Side-chain changes in a nanobody against an Orbaceae integrase DNA-binding domain-containing protein

The target sequence, possibly just one domain of this protein: MAIKTTPLTDTQIKSLKATNKDKKYFDGGGLFLLVKSTGVKLWRFKYKKTISNKEILLSFGKYPEISLKQIRTLRDEV

The starting binder, a 121-residue nanobody: QVQLVESGGGLVQAGGSLRLSCAASGFTDDDYVMHWYRQAPGKEREWVAAIIIILNTRHYADSVKGRFTISRDNAKNTVYLQMNSLKPEDTAVYYCNVTEYDEDDDEIEYWGQGTQVTVSA

Here is the predicted structure of the unmutated complex.
Amino acid sequence: MAIKTTPLTDTQIKSLKATNKDKKYFDGGGLFLLVKSTGVKLWRFKYKKTISNKEILLSFGKYPEISLKQIRTLRDEV
Amino acid sequence: QVQLVESGGGLVQAGGSLRLSCAASGFTDDDYVMHWYRQAPGKEREWVAAIIIILNTRHYADSVKGRFTISRDNAKNTVYLQMNSLKPEDTAVYYCNVTEYDEDDDEIEYWGQGTQVTVSA
């Protein structure tokens, strides 16, 4: 299993607070939560095209409107 | 200029079907994600479905899986939400939304005006 950084939990995400700069919290498989200095929590998804090896970064909405469970399901479906 | 225009809302009896449309214009590439959200009176806005344009993949909230289908008409630059087996709990204003990011890693959001869906018992 090669996806490991520390997996996120709902408890961790709820407790994350804005700092004076943006911070990334990785869940593995190209998925991370970007916590903006404003406190907004954004789902970002890094994907590499199989054929071209080009990296694509997707902005996939906000926590908690899209839950950790939902975004993980999406990651796994991709 | 990006614009999103929803249509297709209306009143329908439980068990019925309705198809929503979101016409998108002004996009110059295909690395964005298009969503449907809904908001019922007195409730928080809820994510319903998404299509990742560049990947052509479709994703759904558990509450609508098997009943709703998101699709895209490339010729018209239009995304559809086919809603079958509608329930009174599906009553809400439905919004089309596009997300992308700018050079500063800020999220850019575009929203349609919303279209009302009412499902009567």

The site on this integrase DNA-binding domain-containing protein spans strands, a helix and loops. The strands offer hydrophobic residues, including Leu42, Tyr47, Ile56, Leu57, Leu58 and Phe60, alongside Ser59 and the positively charged Lys36, Arg44 and Lys54. The helix contributes residues such as Leu74 and Glu77.

Every structure here is modelled, and every outcome is a prediction drawn from those models, with nothing measured. Numbering runs sequentially along each chain and follows no antibody scheme. Changes are always to the binder, and the contact partners named are always the target's. Each candidate is made from the reference, the best design so far.

The first candidate changes tyrosine 101 to lysine, aspartate 104 to asparagine and glutamate 107 to threonine, all in CDR3. Tyr101 rests on Leu57 and Ser59, Asp104 is peripheral, and Glu107 contacts Leu42 and Gly61 while hydrogen bonding to Ser59. The predicted hold is neither firmer nor looser, so the reference stays. Lys101 keeps only Leu57, but Thr107 hydrogen bonds to both Arg44 and Ser59, so losses and gains may cancel.

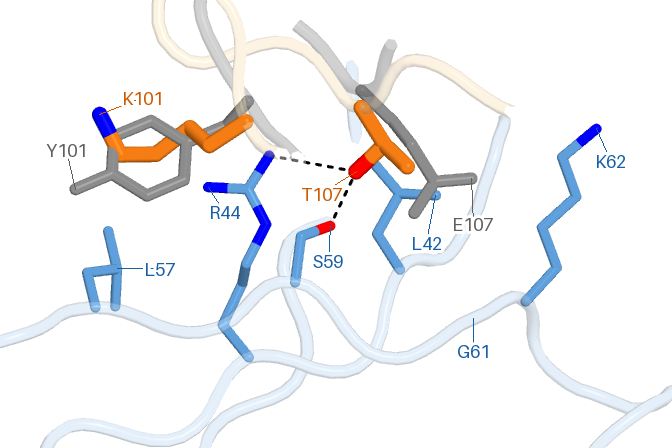
Glutamate 107 to threonine and tyrosine 101 to lysine, with old side chains gray, new ones orange, and target residues including Arg44, Leu57 and Ser59 blue. Throughout, dashed lines are the polar contacts of just the one model drawn; the text goes by what most predictions agree on, which may be fewer bonds.

Next come isoleucine 54 to glutamine and threonine 57 to methionine in CDR2, with aspartate 105 to tyrosine in CDR3. Ile54 lies against Lys49 and Ile56, Thr57 grazes Val78, and Asp105 forms a salt bridge with Arg44. Predicted binding is far weaker than the reference's. The model cannot place this candidate reliably, so there are no contacts to explain why.

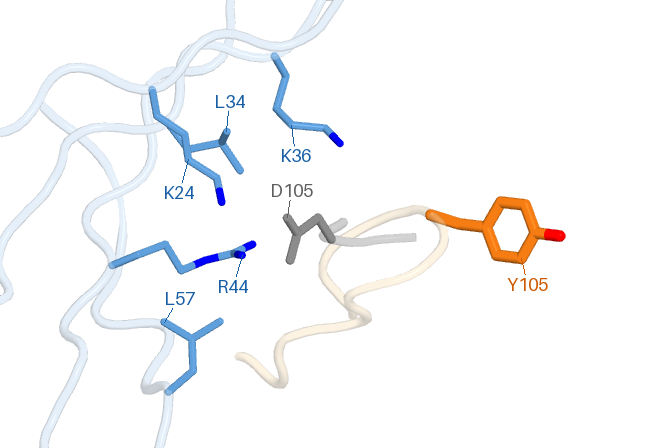
Aspartate 105 to tyrosine, overlaid on the reference pose near the target's Lys36, Arg44 and Leu57.

Another candidate changes tyrosine 101 to isoleucine and glutamate 107 to aspartate, replacing two residues that meet Ser59. Predicted affinity rises, and this becomes the reference. Ile101 contacts Arg44, Leu57, Leu58 and Ser59, while Asp107 keeps the Ser59 hydrogen bond and adds a salt bridge to Arg44. The branched hydrocarbon and shorter acid seem to fit these strands better, though neither is tested alone.

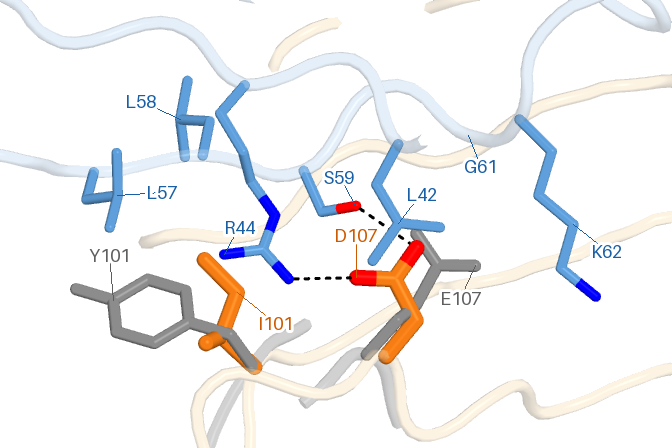
Glutamate 107 to aspartate and tyrosine 101 to isoleucine, beside the target's Arg44, Leu57, Leu58 and Ser59.

Now take aspartate 31 to glutamate in CDR1, with isoleucine 101 to valine. Asp31 only brushes Ile56 and Leu58, while Ile101 has the contacts just described. Candidate and reference are predicted to bind about the same, and neither change is kept. Glu31 reaches Ile56 and pairs with Lys54, but the smaller Val101 loses Leu58, possibly offsetting that gain.

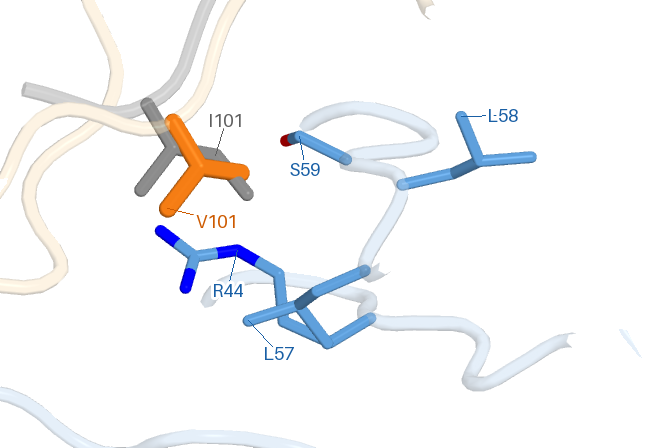
Isoleucine 101 to valine, near the target's Arg44, Leu57, Leu58 and Ser59.

Leucine 55 to aspartate in CDR2 comes with aspartate 107 to leucine. Leu55 sits against Tyr47, and Asp107 engages Arg44 and Ser59. This is predicted to be a far poorer binder. Asp55 hardly reaches Tyr47, and Leu107 contacts Leu42 and Lys62 without either polar bond. Both look mismatched, with a charge facing an aromatic ring and a hydrocarbon facing polar partners.

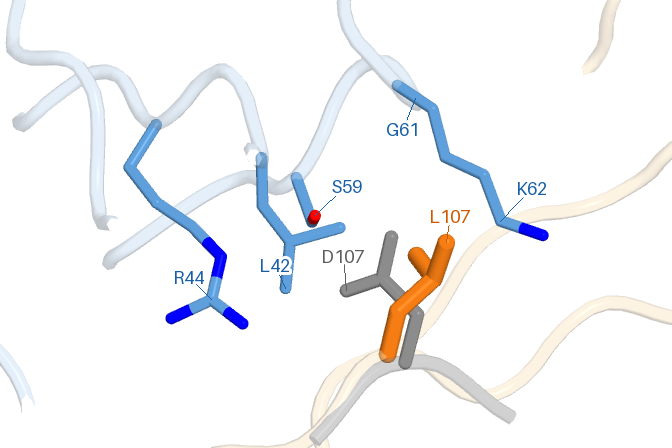
Aspartate 107 to leucine, among the target's Leu42, Arg44, Ser59 and Lys62.

Arginine 58 to proline in CDR2 and glutamate 100 to methionine in CDR3 replace a residue that skims Glu77 and one with no lasting contact. The computed verdict is improved binding, and both changes enter the reference. The new side chains scarcely meet the target. Elsewhere, the binder's Ile54 regains Ile56 and its Thr99 regains a hydrogen bond to the Ser59 backbone, while CDR3 backbone bonds to Lys36 disappear. An indirect effect on loop shape is plausible.

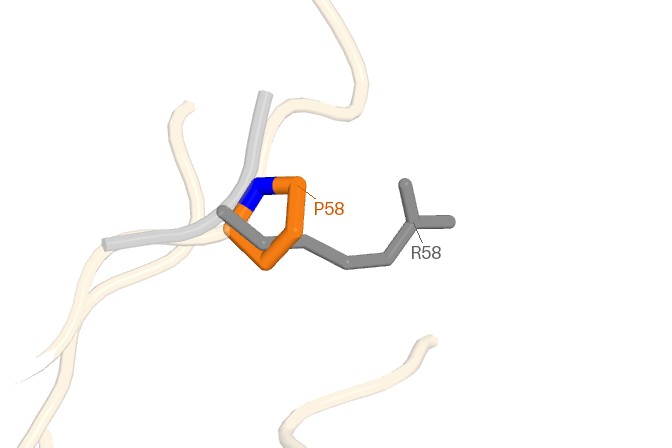
Arginine 58 to proline, with no target residue near enough to show.

The next candidate combines aspartate 29 to asparagine and aspartate 31 to glutamate in CDR1 with glutamate 109 to serine in CDR3. Asp29 has no steady partner, Asp31 grazes Leu58, and Glu109 pairs with Lys62. The modelled hold is firmer, so all three carry forward. Glu31 bridges to Lys54 and contacts Ile56, Ser109 gives up Lys62, and the binder's His35 gains a hydrogen bond to the Phe60 backbone. Glutamate's longer reach may help, although it brought no net gain alongside Val101.

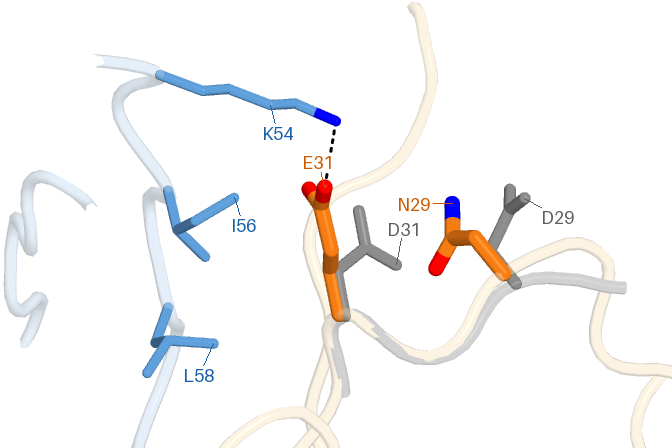
Aspartate 31 to glutamate and aspartate 29 to asparagine, with the target's Lys54, Ile56 and Leu58.

Glutamate 31 to methionine and isoleucine 101 to tyrosine alter the Lys54 partner and the residue spanning Arg44 and Leu57 through Ser59. Computed binding is much weaker than the reference's. Met31 keeps Ile56 but cannot form the salt bridge, and Tyr101 retains only Arg44 and Leu57. Either loss could contribute.

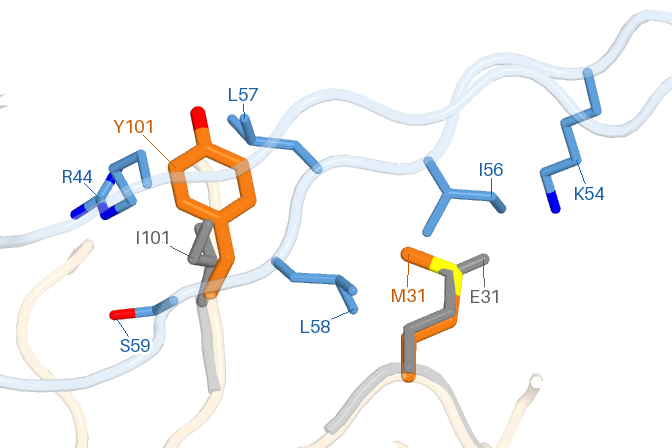
Isoleucine 101 to tyrosine and glutamate 31 to methionine, near the target's Arg44, Lys54, Ile56 and Leu57.

In CDR2, isoleucine 54 to valine accompanies threonine 57 to serine. Ile54 contacts Lys49 and Ile56, while Thr57 now has no steady partner. Predicted affinity stays about where it was, and the reference stands. Val54 keeps only Ile56 and Ser57 brushes Val78, suggesting that the Lys49 contact matters little.

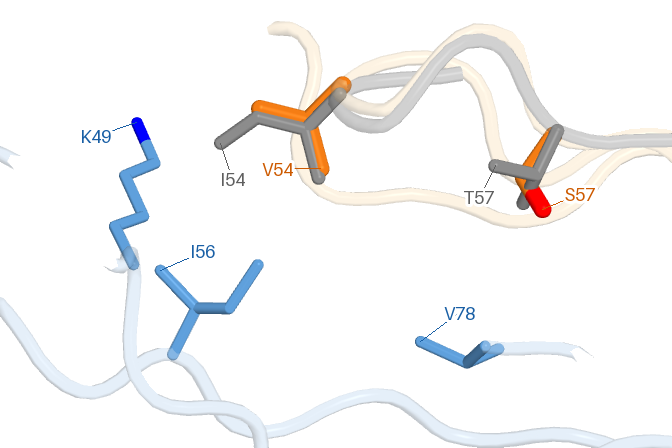
Isoleucine 54 to valine and threonine 57 to serine, with the target's Lys49, Ile56 and Val78.

Aspartate 106 to leucine and aspartate 107 to serine replace the CDR3 acids paired with Lys36 and Arg44, respectively. The candidate is expected to bind more weakly. Leu106 only grazes those two residues, while Ser107 hydrogen bonds to Arg44 and Ser59. Neutral contacts apparently fall short of the salt bridges on this positive patch.

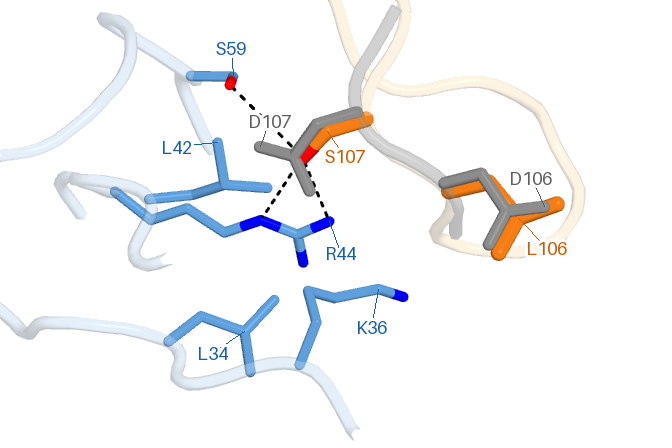
Aspartate 107 to serine and aspartate 106 to leucine, near the target's Lys36, Arg44 and Ser59.

Next are valine 33 to isoleucine in CDR1, leucine 55 to lysine and aspartate 107 to glutamate. Val33 lies on Leu58 and Phe60, Leu55 on Tyr47 and Val78, and Asp107 bonds to Arg44 and Ser59. The prediction is a much poorer binder. Ile33 keeps its contacts and Glu107 both bonds, but Lys55 loses Tyr47 and the binder's Thr99 loses its Ser59 hydrogen bond. Charge at 55 is one suspect, though the larger residues at 33 and 107 could also shift the fit.

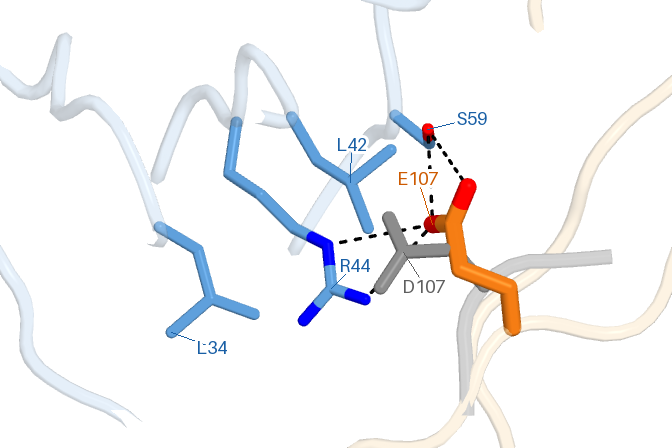
Aspartate 107 to glutamate, beside the target's Leu42, Arg44 and Ser59.

Isoleucine 54 to valine returns, now with isoleucine 108 to valine in CDR3. Ile54 meets Lys49 and Ile56, whereas Ile108 has no lasting contact. Predicted binding holds steady, and the reference is unchanged. Val54 again keeps Ile56 and Val108 finds no partner, so both trims seem tolerated.

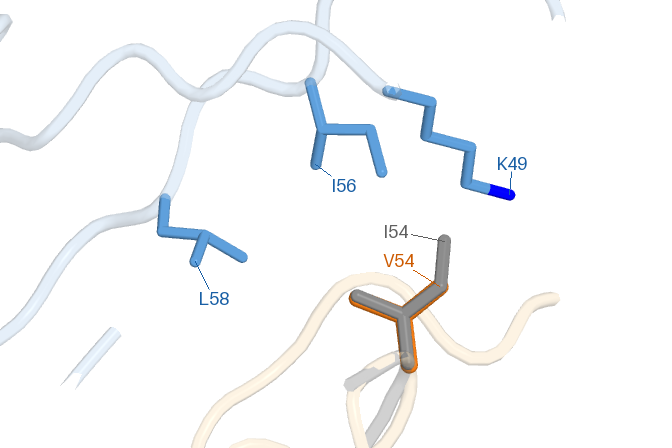
Isoleucine 54 to valine, near the target's Lys49, Ile56 and Leu58.

Isoleucine 52 to alanine in CDR2 is paired with aspartate 107 to phenylalanine. Ile52 rests on Phe60, and Asp107 bonds to Arg44 and Ser59. The modelled hold is far looser. Ala52 hardly reaches Phe60, while Phe107 lies on Leu42, Ser59 and Gly61 without polar bonds. Thinner packing around Phe60 and the missing acid probably both matter.

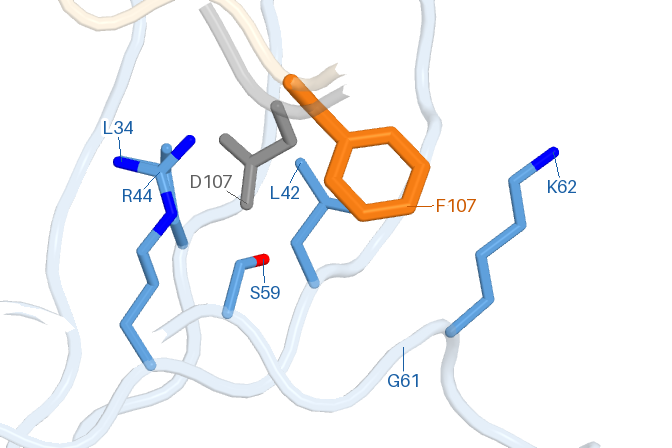
Aspartate 107 to phenylalanine, among the target's Leu42, Arg44, Ser59 and Gly61.

Another candidate combines isoleucine 54 to valine with aspartate 105 to glycine. Ile54 touches Lys49 and Ile56, and Asp105 holds Arg44 by a salt bridge and a backbone hydrogen bond. Computed binding is on par with the reference, which stays. Val54 keeps Ile56, and Gly105 keeps the backbone bond. This salt bridge looks dispensable, perhaps because the binder's Asp107 also pairs with Arg44.

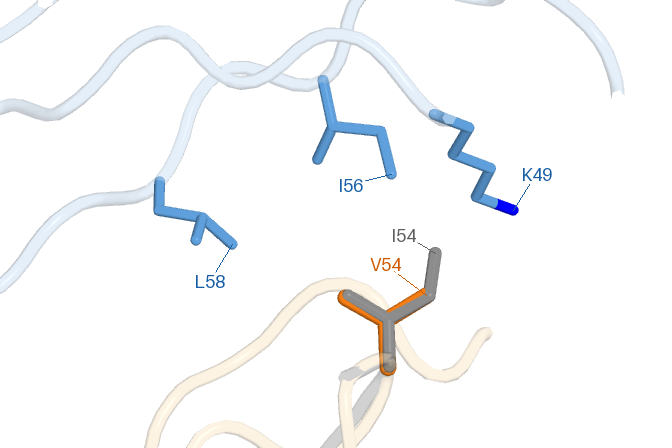
Isoleucine 54 to valine, beside the target's Lys49 and Ile56.

Isoleucine 54 to leucine comes with threonine 99 to isoleucine in CDR3. Ile54 has the same partners as before, while Thr99 contacts Ser59 and Phe60 and hydrogen bonds to the Ser59 backbone. Predicted affinity falls sharply. Leu54 preserves its contacts, but Ile99 only skims the strand. That points toward position 99, where isoleucine is bulkier and has no hydroxyl to offer.

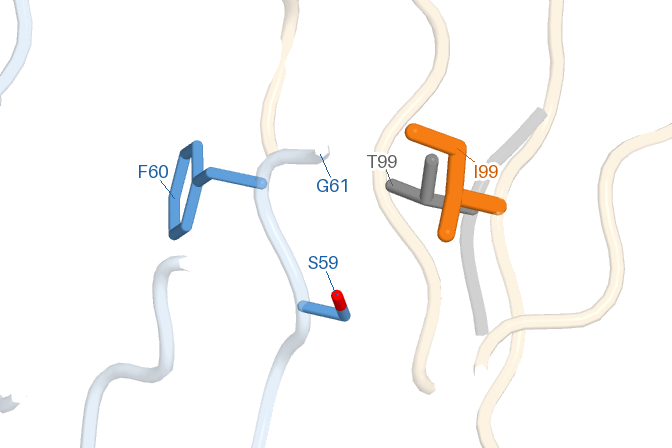
Threonine 99 to isoleucine, near the target's Ser59, Phe60 and Gly61.

Proline 58 to arginine and aspartate 107 to tryptophan replace a residue grazing Glu77 and the acid serving Arg44 and Ser59. The candidate is predicted to bind less tightly. Arg58 remains marginal, and Trp107 leans on Leu42 and Lys62 without the polar bonds. Bulk seems a poor substitute for those bonds, though losing the proline may also count.

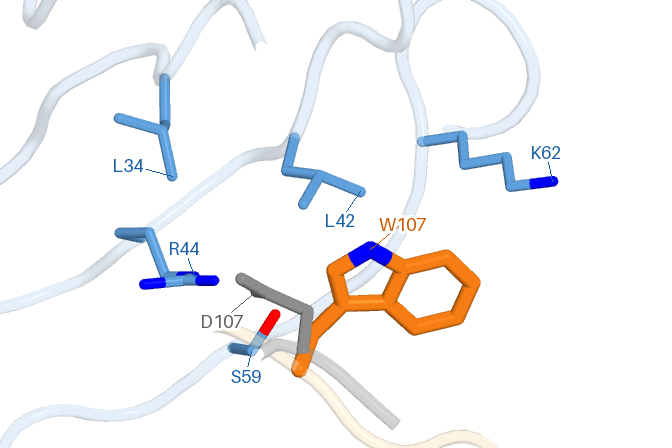
Aspartate 107 to tryptophan, among the target's Leu42, Arg44, Ser59 and Lys62.

Histidine 35 to threonine in CDR1 accompanies leucine 55 to tyrosine. His35 contacts Phe60 and bonds to its backbone, while Leu55 meets Tyr47 and Val78. This is expected to be a far poorer binder. Thr35 makes no lasting contact, Tyr55 keeps only Tyr47, and the binder's Thr99 loses both its hydrogen bond and Phe60. Threonine is probably too short at 35, though the tyrosine may share the blame.

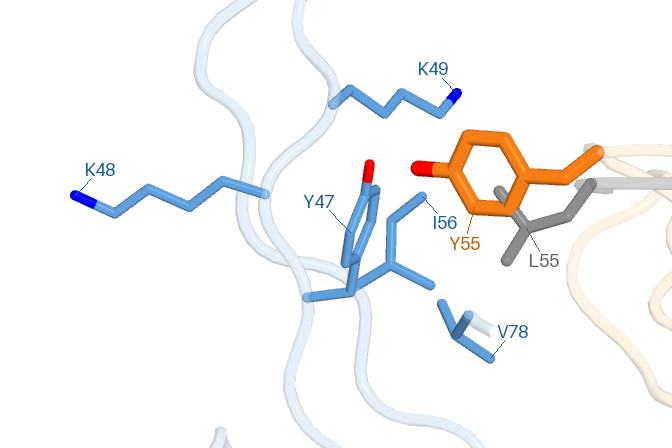
Leucine 55 to tyrosine, near the target's Tyr47, Ile56 and Val78.

Tyrosine 32 to arginine in CDR1 comes with aspartate 107 to glutamate. Tyr32 brushes Leu58, and Asp107 bonds to Arg44 and Ser59. The computed verdict is worsened binding. Arg32 finds no steady partner, and Glu107 bonds to Ser59 and the Gly61 backbone but misses Arg44. The binder's His35 and Thr99 also lose interactions with Phe60. The longer acid may fit less well, but the arginine's effect cannot be separated from it.

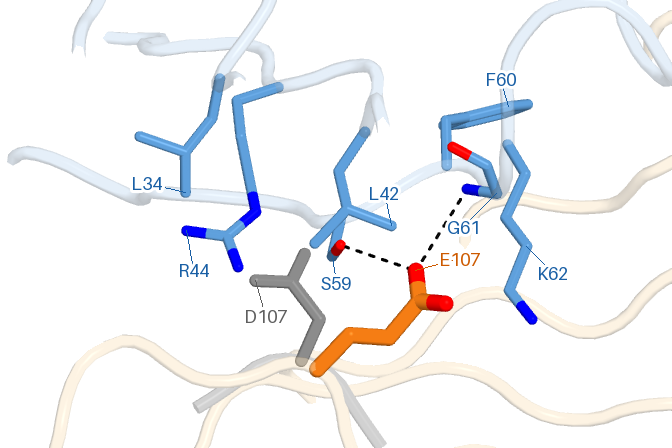
Aspartate 107 to glutamate, with the target's Arg44, Ser59, Phe60 and Gly61.

The best design overall carries Asn29, Glu31, Pro58, Met100, Ile101, Asp107 and Ser109. Its interface is confidently modelled, and it is predicted to bind far better than the start.

Its sequence: QVQLVESGGGLVQAGGSLRLSCAASGFTNDEYVMHWYRQAPGKEREWVAAIIIILNTPHYADSVKGRFTISRDNAKNTVYLQMNSLKPEDTAVYYCNVTMIDEDDDDISYWGQGTQVTVSA

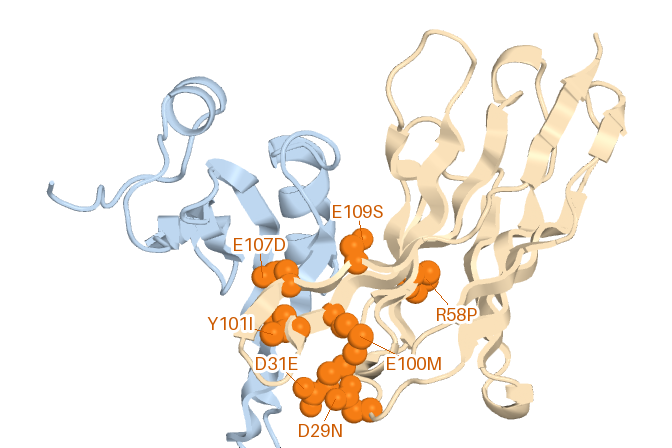
The whole final complex, with the target pale blue, the binder pale orange, and side chains that differ from the start as orange spheres.

For this target, the predictions favor a binder with acids facing the positive residues and well-fitted side chains along the exposed strand. In CDR3, that means aspartate at 107 for Arg44 and Ser59, aspartate at 106 for Lys36, a branched hydrophobic residue such as isoleucine at 101, and threonine at 99 for the Ser59 backbone. The binder's Val33, His35 and Ile52 surround Phe60, its Leu55 covers Tyr47 and Val78, and its Glu31 reaches Lys54. The binder's Tyr37, Arg45, Trp47, His59, Asp62 and Lys65 meet the helix and neighboring loop, but are never varied.

Binder position 54 tolerates valine, and 105 tolerates glycine. The predictions argue against large hydrophobic residues at 107, charge at 55, isoleucine at 99, and smaller side chains at 35 or 52. Since every candidate carries several changes, each of these preferences is an inference, best supported where it recurs, as at 107 and 55.